# Design review: a nanobody against a CaMKII association domain

A loop glutamate is the most distinctive residue of this site on the target, a eukaryotic protein containing a calcium/calmodulin-dependent protein kinase II (CaMKII) association domain. The starting nanobody forms hydrogen bonds with it from both CDR1 and CDR3.

Target sequence: MSPNNVETELIELNQKLLNGIAAGNYELYESLIDASITCFEPEAVGHLVEGHEFHKYYFDLPTSSNPVNTTMVRPHVRLLGEDAAVVCYARLTQTLDEDGAPTTAFCEETRVWQKVAGLWKNVHVHRSVN

Starting nanobody: QVQLVESGGGLVQAGGSLRLSCAASGRTSGILTMAWFRQAPGKEREFVAAVLLRVLTVYADSVKGRFTISRDNAKNTVFLQMNSLKPEDTAVYYCAAIKSLFPGGGPGADFYWGQGTQVTVSS

Modelled complex:
Amino acid sequence: MSPNNVETELIELNQKLLNGIAAGNYELYESLIDASITCFEPEAVGHLVEGHEFHKYYFDLPTSSNPVNTTMVRPHVRLLGEDAAVVCYARLTQTLDEDGAPTTAFCEETRVWQKVAGLWKNVHVHRSVN
Amino acid sequence: QVQLVESGGGLVQAGGSLRLSCAASGRTSGILTMAWFRQAPGKEREFVAAVLLRVLTVYADSVKGRFTISRDNAKNTVFLQMNSLKPEDTAVYYCAAIKSLFPGGGPGADFYWGQGTQVTVSS
Repeated sequence: MSPNNVETELIELNQKLLNGIAAGNYELYESLIDASITCFEPEAVGHLVEGHEFHKYYFDLPTSSNPVNTTMVRPHVRLLGEDAAVVCYARLTQTLDEDGAPTTAFCEETRVWQKVAGLWKNVHVHRSVN
Repeated sequence: QVQLVESGGGLVQAGGSLRLSCAASGRTSGILTMAWFRQAPGKEREFVAAVLLRVLTVYADSVKGRFTISRDNAKNTVFLQMNSLKPEDTAVYYCAAIKSLFPGGGPGADFYWGQGTQVTVSS
């Protein structure tokens, strides 16, 4: 597969992952991440967390039927050979709050993807908020 | 939206113990992490201990083996059992709660802080 096709595939997979997260779709989330994913996230107060089981608690949060739009702003894919890649972007999430008012949330993400047994899996995420 | 109330601070002799508590109230749904920080006079606020993502306990090296953090997830209350206290543990202890804004982990997180409780360890 050519580099442009691989980059397009990774952008589509990363968007699929973000949409699954926004929809509270744990099955889809679990299918796209590695079981021993490593994470830097604001909720971990600077500690590196390992394992996807900790992310189950995010999916225990109440969900809303409000529409959610997730945009990767200027996504960049850096291929690291044939079986690994870094995907970087600003993540913009647009939805409605409890009162029906529009809200926008913003963060920066770096995700490392690795092809394992022919399947791309997200193996690392660094999520920063300002 | 979230209010944090610390209690349990006070004056204690070196080698003694104190138990701090912090209760969260208000819109507490989505609080994934509760933590303790401390600030001594003239120093920057420093991390003490946390229950990350409702389950994982982590400690600053300076308190490992002496302090124990625990959390009652149903009551959104976190506790810090402080044993073998030393004068260098003297500080204002702050409770923090980190609320996830989005199911499944969203782009933002809200940080909430208590007003602090004084712990003074005399020699």

Residues are numbered sequentially along each chain, without an antibody numbering scheme, which makes that glutamate E43. The binder's CDR2 lies against a largely aromatic target patch that includes H47, F54, Y57 and Y58, while CDR3 extends to the strands bearing target R91, T93 and A105. All structures and binding changes here come from computation, with none measured. Each round is compared with the baseline, the best design up to that point.

Round 1. Take P103S in CDR3. It is predicted to hurt binding. The proline rests against target T63, but the serine variant cannot be placed reliably. Proline restricts the backbone, so replacing it may loosen the loop as well as remove a nonpolar contact. P103 stays.

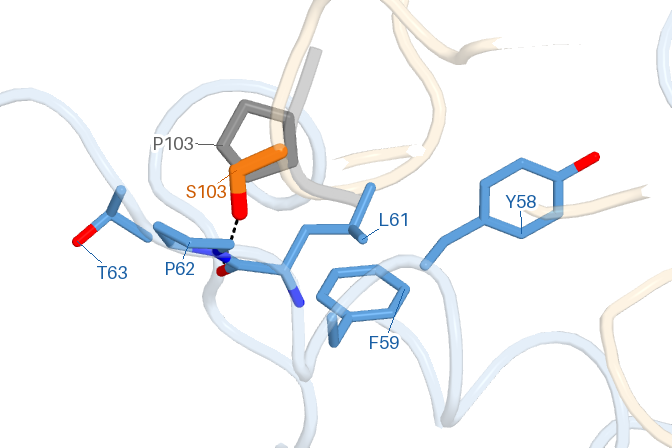
P103S near target Y58, L61 and T63, with the old side chain in gray, the new one in orange and target residues in blue. Throughout, dashed lines are the polar contacts of just the one model drawn; the discussion ignores those that don't recur across predictions.

Round 2. For the S100E variant, predicted affinity declines sharply. This CDR3 serine hydrogen-bonds to target E43 and sits against both E43 and Y58. The variant has no dependable bound model, but a longer, negatively charged side chain would plausibly crowd and repel E43. The serine is kept.

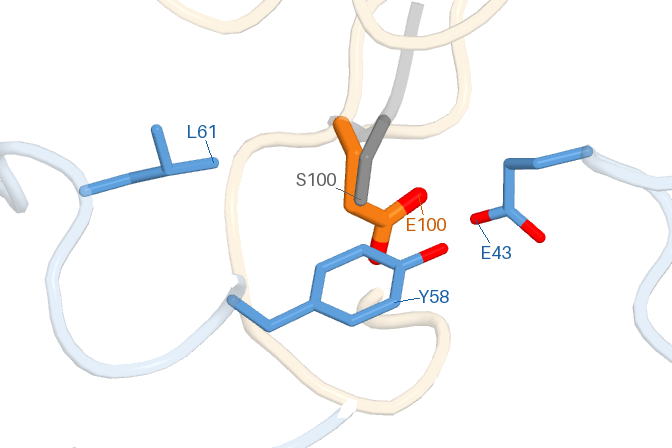
S100E with target E43, Y58 and L61.

Round 3. When A50P is introduced in CDR2, the modelled complex is much weaker. The alanine only grazes target V45 and the variant's placement is uncertain, so contacts do not explain the loss. Proline lacks a backbone NH and may distort the nanobody's own strand. The mutation is dropped.

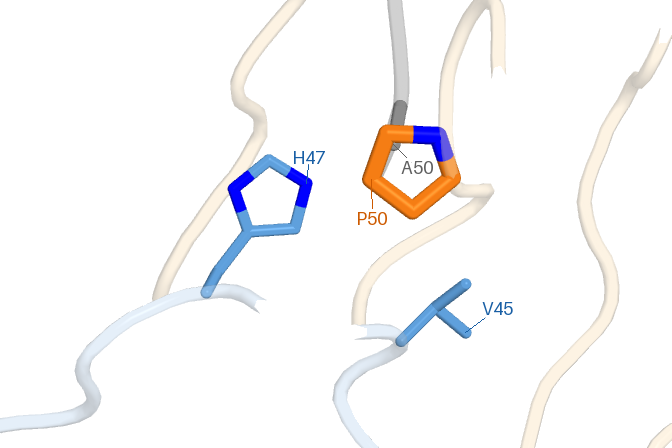
A50P with target V45 and H47.

Round 4. R27Y likely disfavors complex formation. The CDR1 arginine forms a salt bridge with target E98. Where the tyrosine would sit is unclear, but a neutral ring cannot supply that charge pairing, which may account for the decline. The starting design remains the baseline.

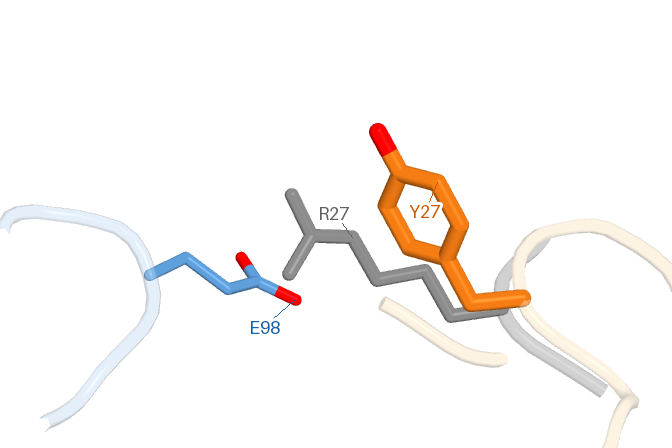
R27Y with target E98.

Round 5. Consider I98V in CDR3. It is predicted to help binding. Isoleucine touches target E43 and V45, whereas valine, one carbon smaller, keeps only E43. The backbone hydrogen bond between binder G104 and target Y58 also disappears. These losses do not explain the gain, though the smaller side chain may let the loop settle more comfortably. I98V enters the baseline.

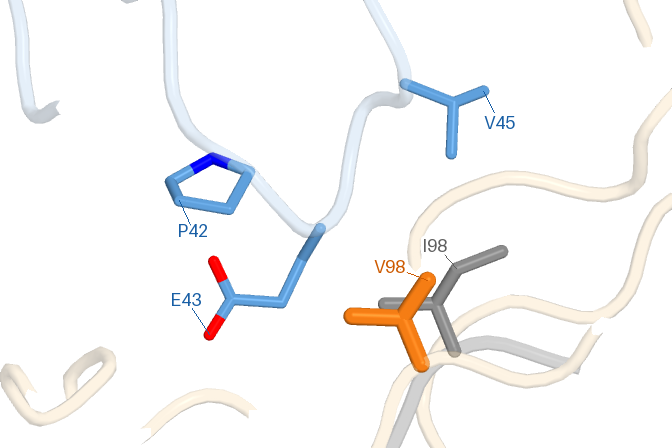
I98V with target P42, E43 and V45.

Round 6. For the G105D variant, computed affinity holds about steady. The CDR3 glycine skims target Y58, R91 and R127. Aspartate leans on Y58, forms a salt bridge with target R111 and hydrogen-bonds through its backbone to R91 and R127. Binder G104 regains its bond to Y58, and binder A109 meets target E43. However, the new carboxylate lies near target E41, and repulsion may cancel these gains. G105D is not carried forward.

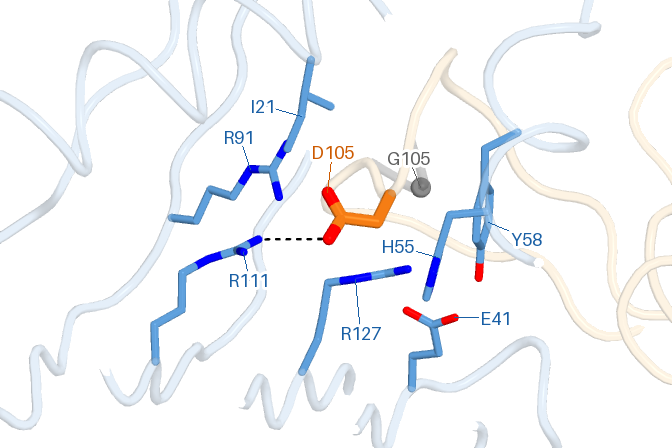
G105D with target E41, Y58, R91, R111 and R127.

Round 7. With G108D in CDR3, the complex is predicted to be weaker. Glycine makes only glancing contact with target A105, and the variant yields no trustworthy arrangement. The loop may need glycine's flexibility or small size here, so the baseline keeps it.

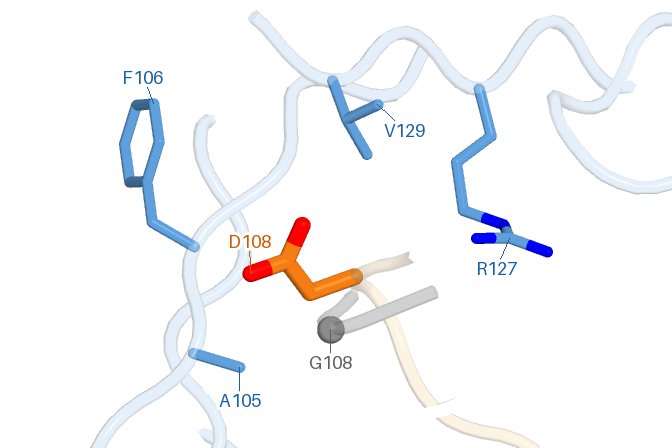
G108D with target A105, F106, R127 and V129.

Round 8. G30Y/P107V/G108P likely disfavors complex formation strongly. In the baseline, G30 in CDR1 brushes target L61 and G108 brushes target A105, while P107 in CDR3 covers target R91, T93, A105, F106 and C107. The variant's contacts cannot be assigned. Shifting a proline and replacing two glycines could reshape both loops, but no single mutation can be blamed. All three are discarded.

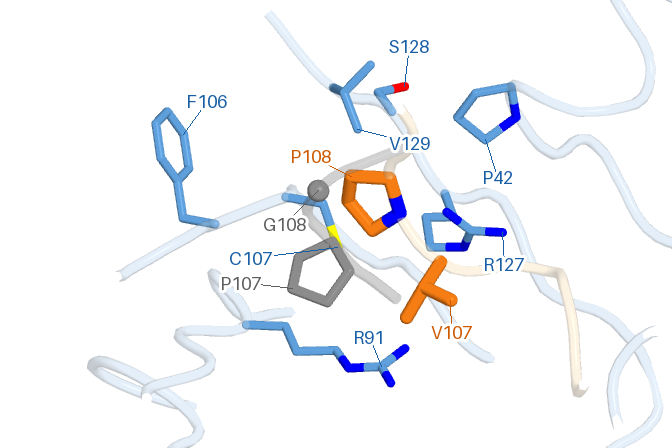
P107V and G108P, overlaid on the earlier design's pose, with target R91, F106, C107 and R127.

Round 9. Turn to P103L. It is expected to hurt binding badly. The proline still lies against target T63 in the baseline, and the leucine variant finds no convincing placement. Since both a small polar and a larger hydrophobic replacement fare worse, proline's hold on the CDR3 backbone is probably what matters. P103 is retained.

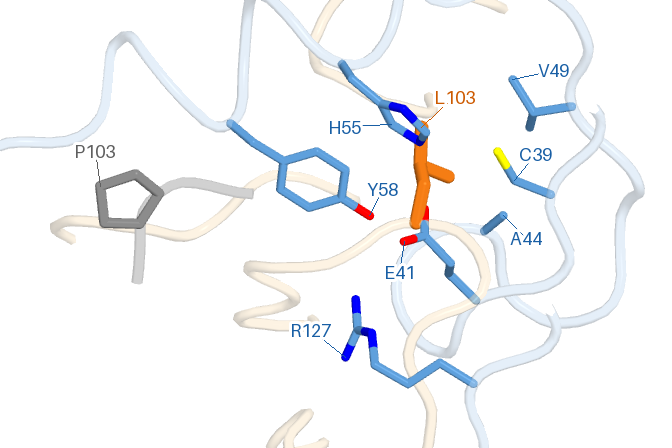
P103L, overlaid on the earlier design's pose, with target E41, H55, Y58 and R127.

Round 10. For the G105Y/P107T/F111G variant, all in CDR3, predicted affinity declines. Y105 replaces glycine's faint contacts with packing against target I21, E41 and Y58 and a hydrogen bond to E41. The backbone of binder G106 also gains a bond to target R91. Yet T107 keeps only target T93 from proline's broad footprint, and G111 loses phenylalanine's contact with target P42. The lost packing may outweigh the additions, though the effects cannot be separated. The baseline stands.

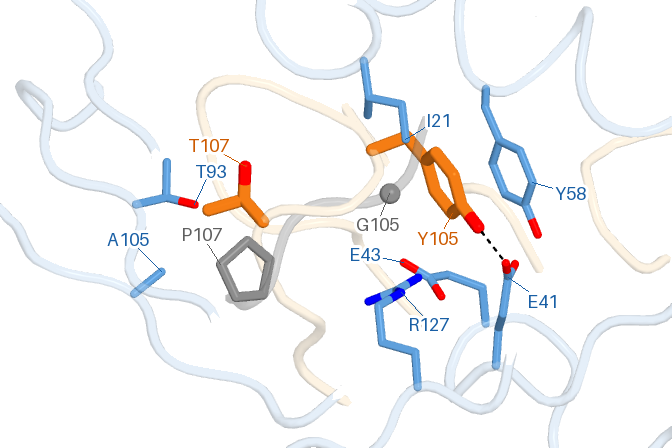
G105Y and P107T with target I21, E41, Y58, T93 and A105.

Round 11. When V55S is introduced in CDR2, the modelled complex is about as tight as before. Valine contacts target F54 and Y57, while serine only just reaches Y57. Binder L53 picks up contact with Y57, perhaps compensating for the missing hydrophobic surface. Valine stays.

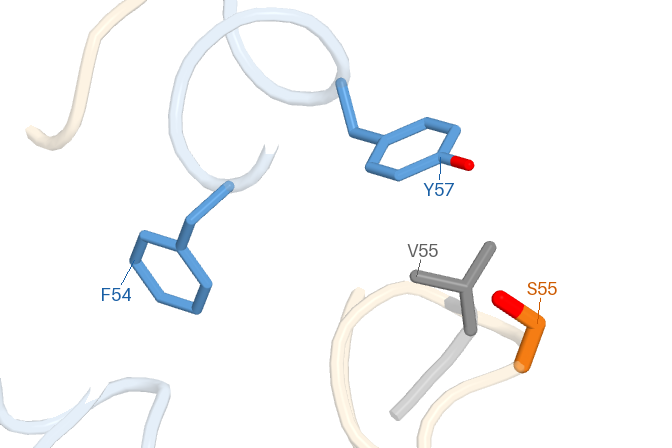
V55S with target F54 and Y57.

Round 12. L53Y/G104S/P107A likely favors complex formation. In CDR2, tyrosine keeps leucine's contacts with target F54 and Y58, adds E43, A44 and V49, and hydrogen-bonds to E41. A ring with a polar tip seems well suited to an aromatic patch bordered by a carboxylate. In CDR3, S104 touches the target as lightly as glycine does, A107 retains target R91, A105 and C107 but loses T93 and F106, and binder A109 gains target P42. Although Y53 adds the most visible interactions, the benefit can be assigned only to the set. All three join the baseline.

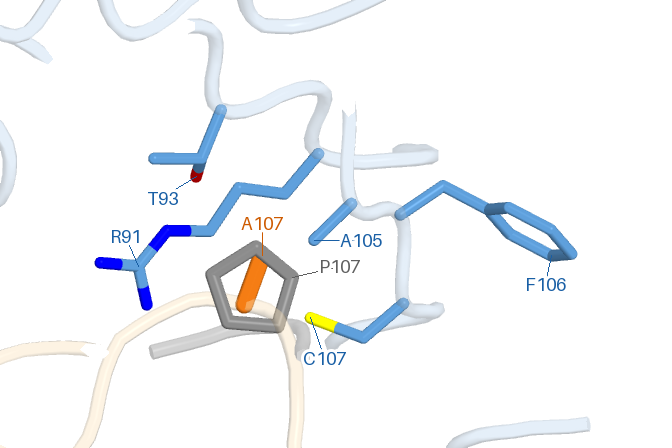
P107A with target R91, T93, A105, F106 and C107.

Round 13. Now take A109V in CDR3. It makes no appreciable difference to predicted binding. Valine keeps alanine's contact with target P42 and adds E43, but binder F111 loses P42. The extra bulk may simply trade one contact for another, and alanine is kept.

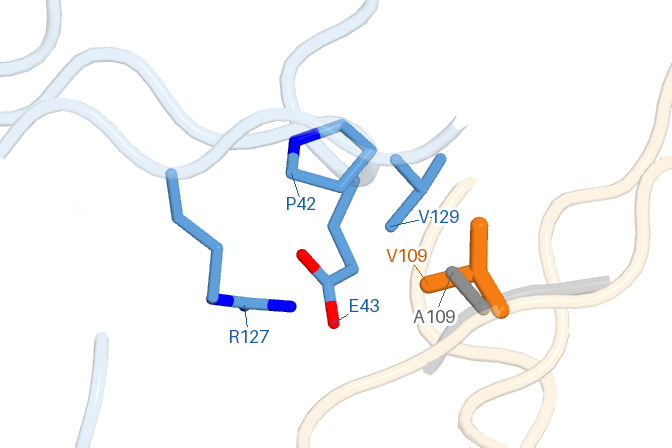
A109V with target P42, E43, R127 and V129.

Round 14. For R27Y on the current baseline, computed affinity falls steeply. The CDR1 arginine now lies along target E98 and forms a salt bridge with D99, and the tyrosine variant again cannot be positioned with confidence. Losses in two backgrounds suggest that this acidic loop prefers a positively charged partner. R27 remains.

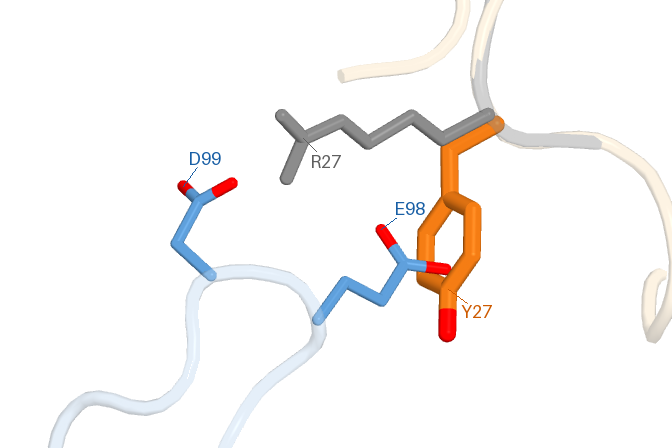
R27Y, overlaid on the earlier design's pose, with target E98 and D99.

Round 15. When R54G is introduced in CDR2, the predicted complex is tighter. The arginine has no persistent target contact in the baseline, and glycine only grazes target Y57. Binder L32 gains contact with Y57, while binder V55 loses it and Y53 loses target E43. This exchange does not clearly explain the gain; removing a long, unpaired side chain may let the loop adjust. R54G is adopted.

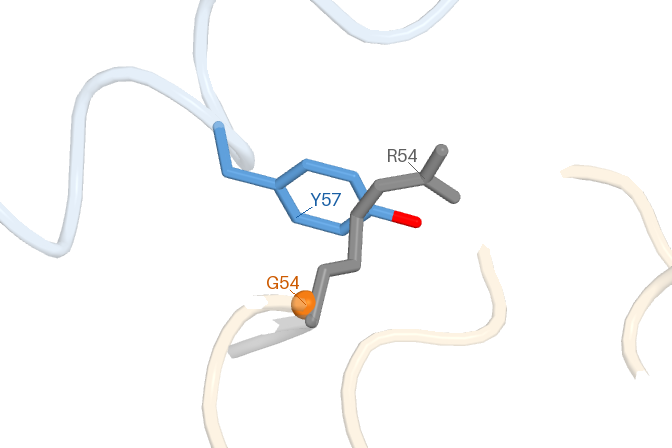
R54G with target Y57.

The best design carries L53Y/R54G/I98V/G104S/P107A. It is predicted to bind far better than the starting nanobody, with moderate confidence in the modelled interface.

Final nanobody: QVQLVESGGGLVQAGGSLRLSCAASGRTSGILTMAWFRQAPGKEREFVAAVLYGVLTVYADSVKGRFTISRDNAKNTVFLQMNSLKPEDTAVYYCAAVKSLFPSGGAGADFYWGQGTQVTVSS

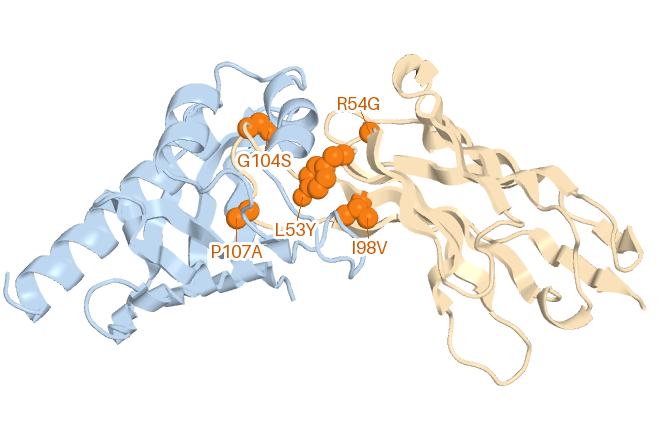
The whole final complex, with the target in pale blue, the binder in pale orange and side chains that differ from the start as orange spheres.

The predictions favor a binder that meets target E43 with compact, uncharged side chains: T33 and S100 for hydrogen bonds, and V98 for packing. They also favor a positive charge at binder position 27, opposite target E98 and D99. In the best model, hydrophobic binder residues F47, L52, L56 and V58 cover the patch around target A44, H47 and F54, and L32 covers target Y57 and Y58. Binder Y53, introduced together with S104 and A107, combines aromatic packing with hydrogen bonds to target E41 and H55.

Elsewhere on the binder, the models prefer glycine to arginine at 54, tolerate serine at 55, and support keeping proline at 103 and glycine at 108, with A109 and F111 against target P42. They argue against proline at 50, an acidic side chain at 100 or 108, and tyrosine at 27. Extra contacts at 105 or 109 bring no predicted benefit in themselves, so each new contact should be weighed against nearby like charges and any packing it displaces.